Researcher: The target is a DUF7587 domain-containing protein from Beauveria bassiana.

Target sequence: MGRSEYNVDVFYVSPGGYQDVAKPGEGITAAGKDEIDLELKRSSKEEVKRCLEKHWNNEDSSPLLSTYENEDHAYEIASRFLREGHTVTIVVIHLATISGKGFTWRKARPLIESLGLKILPGKIYRYSESERLFVHHIPDAAITEARQLTQDIIS

Starting minibinder: MAKKHKIINVTLLLELDRADIEFEATLEANADGAALYTAAEIAGMRRELEAFRRFVNRELRKQR

Co-folded model of the target and the binder:
């Protein structure tokens, strides 16, 4: 059916336990509040470029939220948080739920390429292939699932 | 609609993460001359790592 053609899930990787991430009614809110327009109507290329560089370098509180259509990318990113000793939750977001409701997202790879952005660190460019960027907030209504990651105690 | 909650065991993912780190360290040691691996040996190590990655991703998909 036509509705299945627009069903796309994206995955958000959150340090923190299920109760901290999937609280009903709250959605996901970025740590940073800086205004940024990834469509370049109210923000210059230089402003967006700087914002993205800081976001991927973890230099400041970012107004951006990274999600990934490729689920394998999300798990690889989660492994980094797990190595650092964090509890991790992966949040599943169904994009069709917010289509036409004033929430916007942009594909990261076309932005990287059009802005000539130099990517640091590591595997950020590789993951950008499936990356979708939100500004400030992902509404609770778009969240369909939370996956708490656990590991065996015995190595 | 009520949100689903799932618990995913990622022990294999952590093994893959360790294997990735070890392979990158091997590449660095080889480039620095601290280890001497042929291109064929590096390619073999890479193939084994990628086979393990596919296995881990397949196992994770079974839980999802």

Modeller: Every structure and outcome here is a computer prediction, with nothing measured in a lab.

Researcher: The first candidate carries Leu13Lys and Arg64Met. Binder Leu13, in the first helix, rests on target Tyr75 and Ser79. Arg64, at the binder's tail, forms salt bridges with target Glu71 and Asp72 and lies against Tyr75 and Arg147.

Modeller: It scores far below its parent, the starting design, and has no reliable pose. Putting charge against an aromatic ring while removing two salt bridges could hurt at both sites.

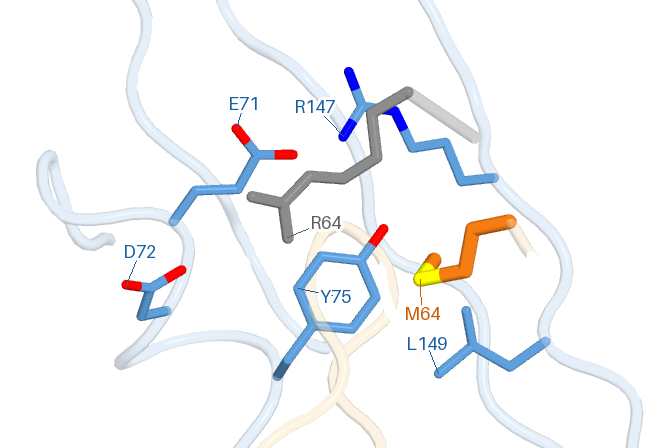
Arg64Met overlaid on the parent's pose near target Glu71, Asp72, Tyr75 and Arg147, with the old side chain gray, the new one orange and target residues blue. Throughout, dashed lines are the polar contacts of just the one model drawn; a bond that most other predictions lack is treated as absent in the text.

Researcher: What about Lys4Phe with Asp17Gly? Binder Lys4, in the strand, touches target Glu145 and makes backbone hydrogen bonds with Thr144 and Ala146. Binder Asp17 hydrogen-bonds to target Ser79 and pairs with Arg83.

Modeller: This falls far below the parent, with uncertain docking. Glycine cannot make those side-chain bonds and may loosen the first helix, though Phe4 could share the blame.

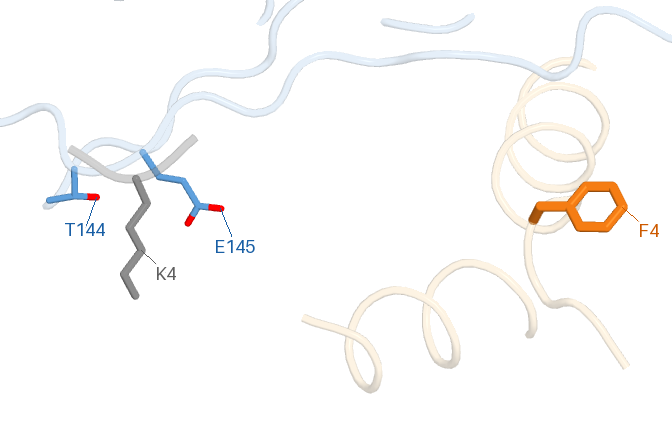
Lys4Phe overlaid on the parent's pose beside target Thr144 and Glu145.

Researcher: Lys4Tyr and Leu13Lys change the binder's contacts with target Glu145 and Tyr75, respectively. How do they fare?

Modeller: Far below the parent, without a dependable pose. Both candidates containing Lys13 drop steeply, suggesting that site prefers a nonpolar residue, but neither isolates it.

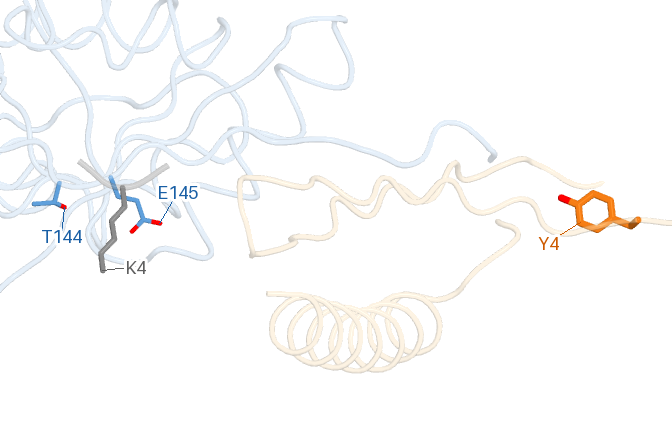
Lys4Tyr overlaid on the parent's pose next to target Thr144 and Glu145.

Researcher: And Lys4His with Arg64Tyr, replacing the binder's lysine beside target Glu145 and its arginine paired with Glu71 and Asp72?

Modeller: The pair scores far below the parent. His4 keeps the strand contacts, and Tyr64 still lies against target Glu71, Tyr75 and Arg147, but both salt bridges vanish. Binder Ile8 also leaves target Tyr75. Losing positive charge beside the acidic patch is a plausible cause.

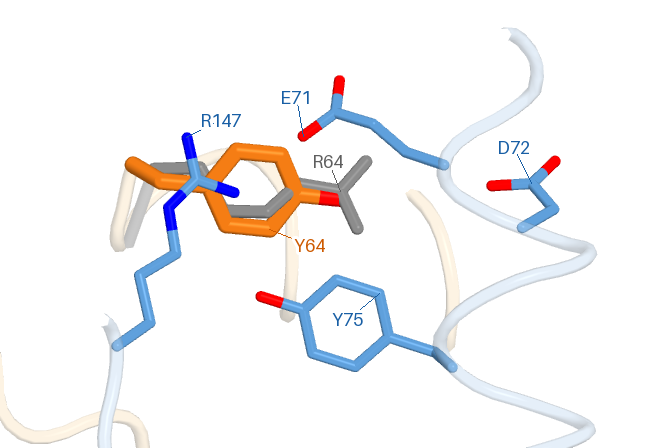
Arg64Tyr among target Glu71, Asp72, Tyr75 and Arg147.

Researcher: Next are Lys4Pro, at that same strand position, and Arg53Gln. Binder Arg53, in the second helix, pairs with target Glu76 but sits near the positive Lys123 and Arg126.

Modeller: It lands far below the parent, and its placement is unresolved. Proline lacks the backbone NH used in strand pairing, and glutamine cannot form a salt bridge. Either might matter.

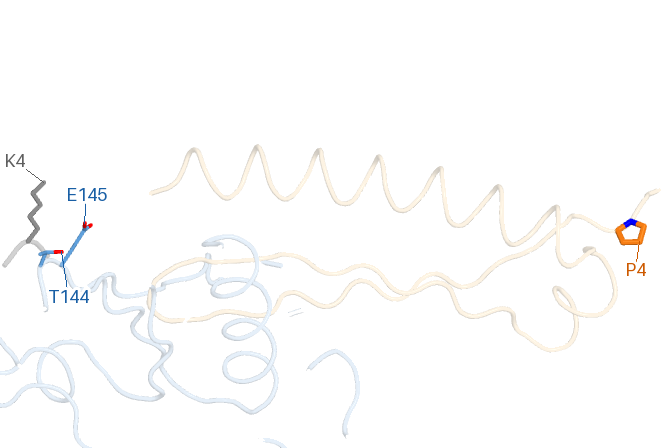
Lys4Pro overlaid on the parent's pose by target Thr144 and Glu145.

Researcher: How about His5Glu and Val10Ile? Binder His5 touches target Tyr18. Val10, in the loop after the binder's strand, contacts target Tyr75 and Leu149 and bonds to Thr150's backbone.

Modeller: They score far below the parent. Glu5 only grazes target Tyr18 and Ala146, while Ile10 leaves Tyr75 and gains Leu82 and Gln151. The contacts don't clearly explain so large a drop.

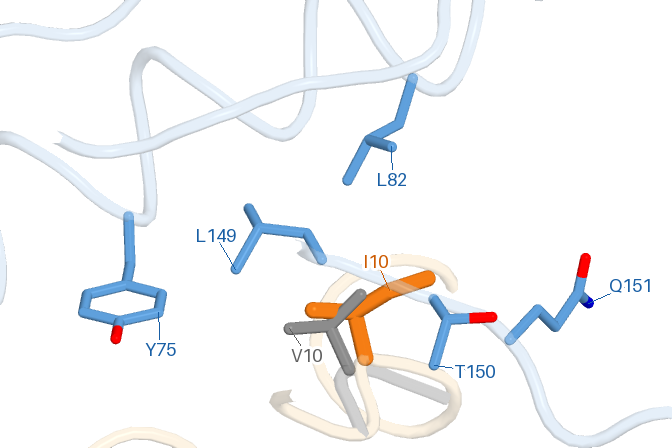
Val10Ile with target Tyr75, Leu82, Leu149, Thr150 and Gln151.

Researcher: Leu13Ile and Leu60Gln alter two binder leucines, one from each helix, that lean on target Tyr75. What happens?

Modeller: The candidate ends far below the parent, with no trustworthy pose. Isoleucine branches closer to the backbone and glutamine is polar, so the nonpolar cover over the ring may suffer.

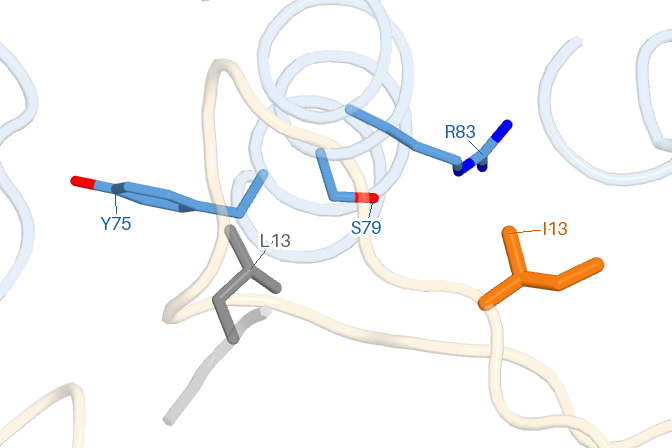
Leu13Ile overlaid on the parent's pose near target Tyr75, Ser79 and Arg83.

Researcher: Then come Asn9Gln and Arg53Val. Binder Asn9 hydrogen-bonds to target Asp152, and Arg53 has its salt bridge to target Glu76.

Modeller: Again the result is far below the parent, with docking in doubt. Both candidates lacking Arg53 do poorly, which suggests its charge is useful, though each has a second mutation.

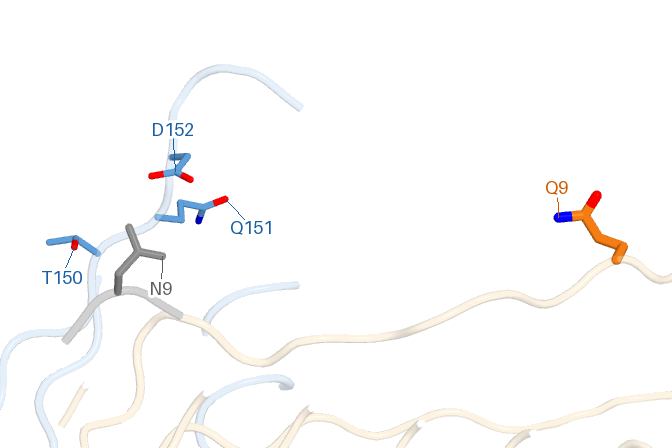
Asn9Gln overlaid on the parent's pose beside target Thr150, Gln151 and Asp152.

Researcher: What about Lys6Val alone? Binder Lys6 forms a salt bridge with target Glu145, sits near Arg147 and bonds to the backbone of Ala146 and Gln148.

Modeller: It scores above the parent and takes its place. Val6 keeps the backbone bonds and still touches target Glu145. Valine favors strands and removes repulsion from Arg147, which may outweigh the lost salt bridge. Elsewhere, binder Val10 shifts from target Tyr75 toward Leu82, Thr150 and Gln151, and binder Arg64 lets go of target Asp72 and Tyr75.

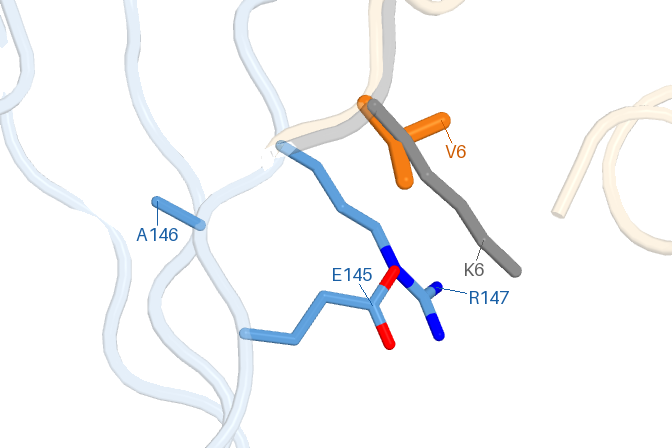
Lys6Val against target Glu145, Ala146 and Arg147.

Researcher: And Ala2Pro? Binder Ala2, in the opening loop, has no consistent target contact.

Modeller: It scores about level with the parent and isn't kept. Pro2 finds no lasting contact either, which probably explains the tie.

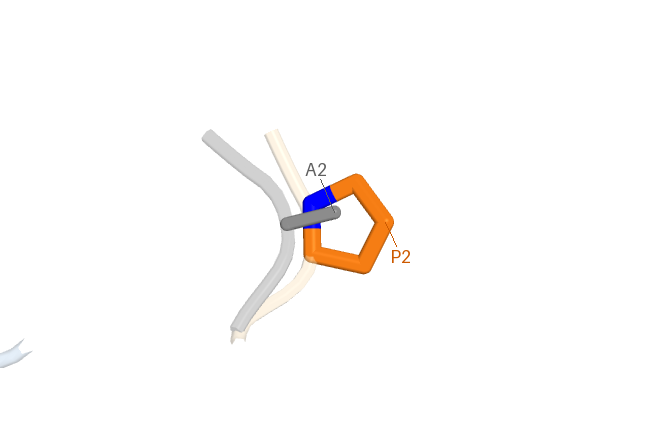
Ala2Pro, with no target residue close enough to draw.

Researcher: Arg61Tyr replaces a salt bridge between the binder's second helix and target Asp72. Where does that land?

Modeller: Below the parent. Tyr61 makes no stable contact, binder Asn57 slips off target Asp72, and binder Arg64 stops nestling against target Glu71. The arginine appears to secure this end of the helix.

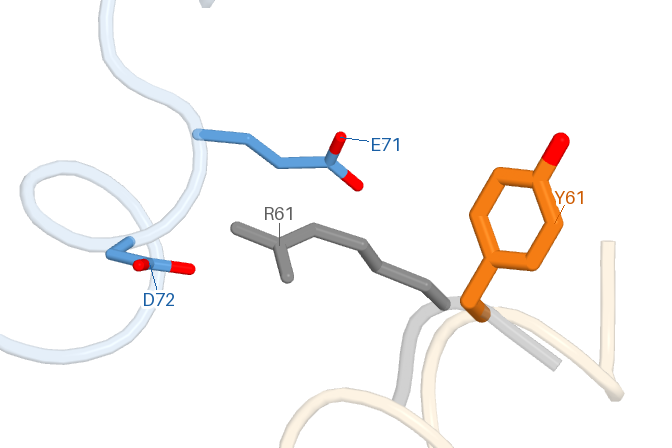
Arg61Tyr near target Glu71 and Asp72.

Researcher: Next are His5Thr and Leu14Met. In this parent, binder His5 touches target Ala146, and Leu14, in the first helix, meets target Leu82 and Gln151.

Modeller: Together they score above the parent, and both carry forward. Thr5 just brushes target Ala146 and Gln148. Met14 keeps leucine's partners and adds Ser79 and Arg83, while binder Val10 gives up some packing. Methionine's flexible reach may fit this surface, or threonine may steady the strand; the effects can't be separated.

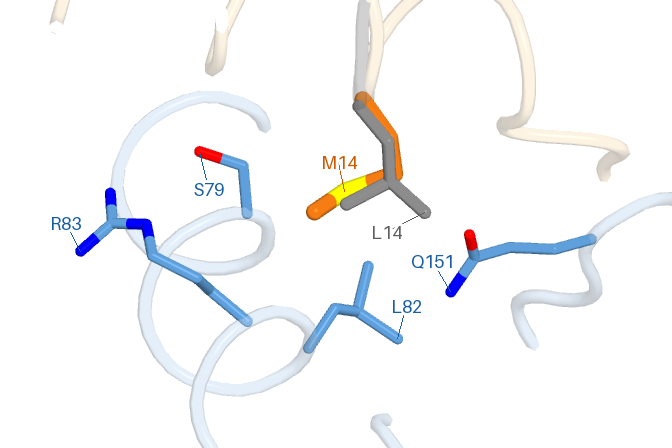
Leu14Met among target Ser79, Leu82, Arg83 and Gln151.

Researcher: What about Ala2Pro with Asn57His? Binder Ala2 now touches target Tyr18, and Asn57, in the second helix, hydrogen-bonds to target Asp72.

Modeller: This scores above the parent and becomes the new one. Pro2 contacts target Tyr18 and Ala146. His57 spans target Asp72 and Glu76, hydrogen-bonding to the latter. Proline alone made no difference earlier, pointing toward histidine, but it now touches the target and may contribute.

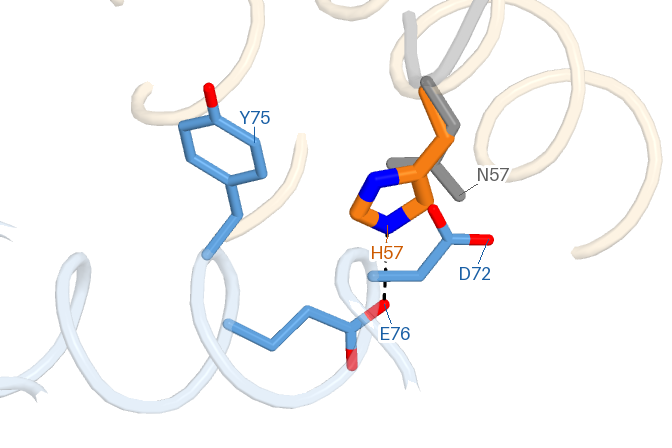
Asn57His beside target Asp72, Tyr75 and Glu76.

Researcher: And Asn9Asp with Leu16Tyr? Here binder Asn9 only skims target Thr150, and Leu16 scarcely reaches target Glu76.

Modeller: It roughly ties with the parent, which stays. Tyr16 settles against target Glu76, while Asp9 brings negative charge near target Asp152. The effects may cancel, or both may be small.

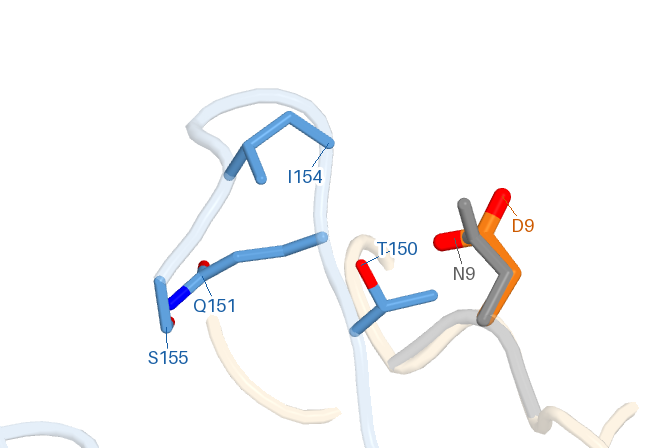
Asn9Asp near target Thr150, Gln151, Ile154 and Ser155.

Researcher: How do Ile8Ala and Asp20Arg do? Binder Ile8 nestles among target Tyr75, Arg147 and Leu149, with backbone bonds to Gln148 and Thr150. Binder Asp20 pairs with target Lys123, though near Glu76.

Modeller: They score below the parent. Ala8 keeps the backbone bonds but loses the packing, and Arg20 faces the positive Arg83 and Lys123 of the target. Binder Asp17 also loses its hydrogen bond to target Ser79. Both a cavity and repulsion are plausible costs.

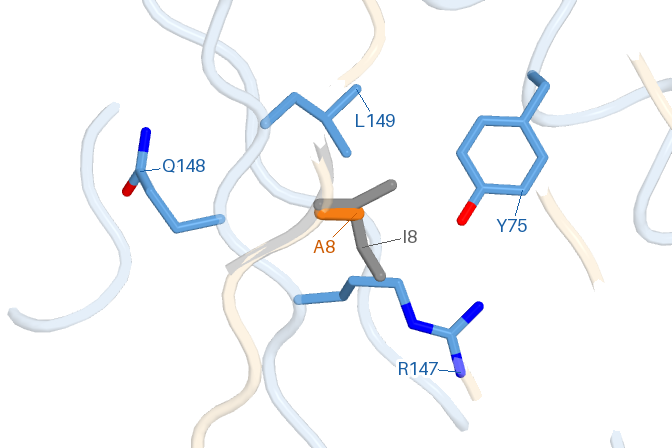
Ile8Ala with target Tyr75, Arg147, Gln148 and Leu149.

Researcher: Consider Leu16Tyr with His57Leu. Binder Leu16 hardly touches target Glu76, whereas His57 bonds to it and contacts Asp72.

Modeller: That sits far below the parent, with no convincing pose. Tyr16 was tolerated alongside Asp9, so suspicion falls on leucine, which offers the two acids no hydrogen bond.

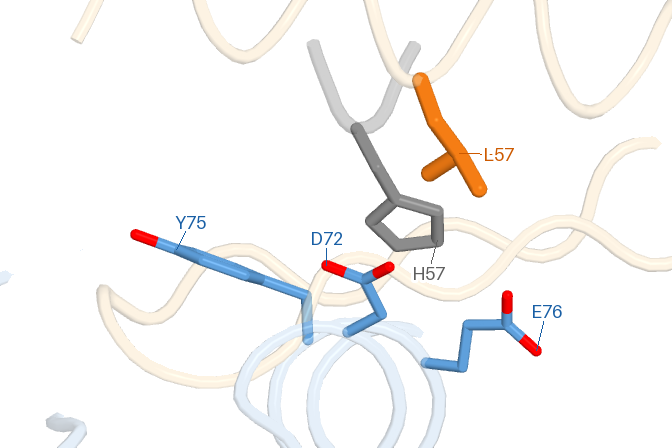
His57Leu overlaid on the parent's pose near target Asp72, Tyr75 and Glu76.

Researcher: And Leu13Asn with Arg64His? Binder Leu13 still covers target Tyr75 and Ser79, and Arg64 pairs with target Glu71.

Modeller: The candidate scores far below the parent and cannot be placed reliably. Asparagine is polar and a poor helix former, while histidine is shorter than arginine and mostly uncharged. Either could be responsible.

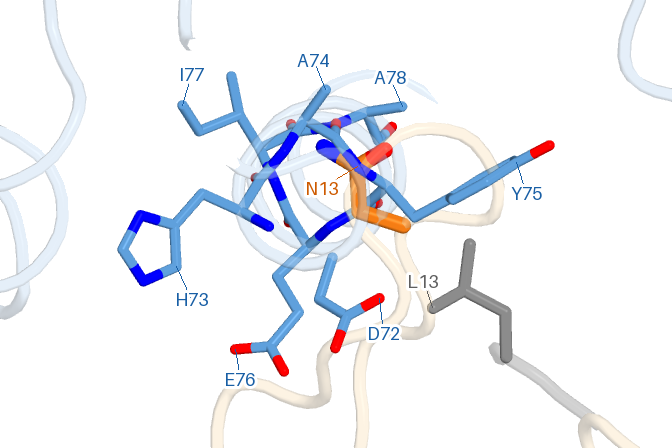
Leu13Asn overlaid on the parent's pose along target residues Asp72 to Ala78.

Researcher: Which design comes out best?

Modeller: The one combining Ala2Pro, His5Thr, Lys6Val, Leu14Met and Asn57His. It scores far above the start, with a confidently predicted interface.

Its sequence: MPKKTVIINVTLLMELDRADIEFEATLEANADGAALYTAAEIAGMRRELEAFRRFVHRELRKQR

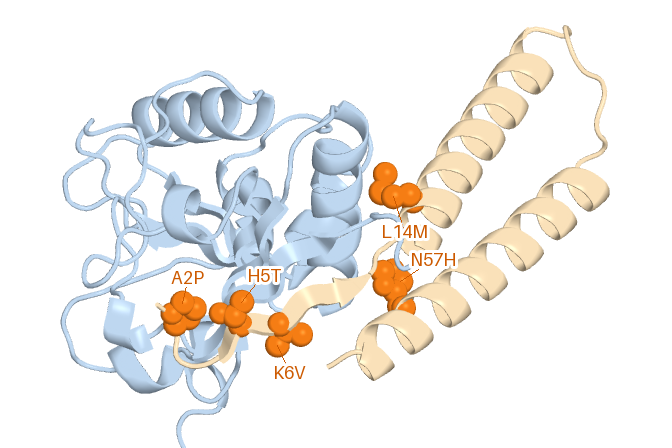
The final complex, with the target pale blue, the binder pale orange and side chains that differ from the start as orange spheres.

Researcher: What does this target want from a binder?

Modeller: The predictions favor a strand pairing with target Ala146, Gln148 and Thr150 through binder positions 4, 6, 8 and 10, with valine over lysine at 6. They favor nonpolar Ile8, Leu13 and Leu60 around target Tyr75, and Met14 against target Leu82.

Around that core, they favor complementary charges: binder Asp17 and Asp20 meet target Arg83 and Lys123, while binder Arg53, Arg61 and Arg64 meet target Glu76, Asp72 and Glu71. Binder His57 adds a hydrogen bond to that acidic patch.

They disfavor polar residues over target Tyr75, a small residue at binder position 8, replacing Lys4 or those arginines, leucine at 57 and positive charge at 20. Most of this rests on paired mutations; the preferences for Val6 and Arg61 have the most direct support.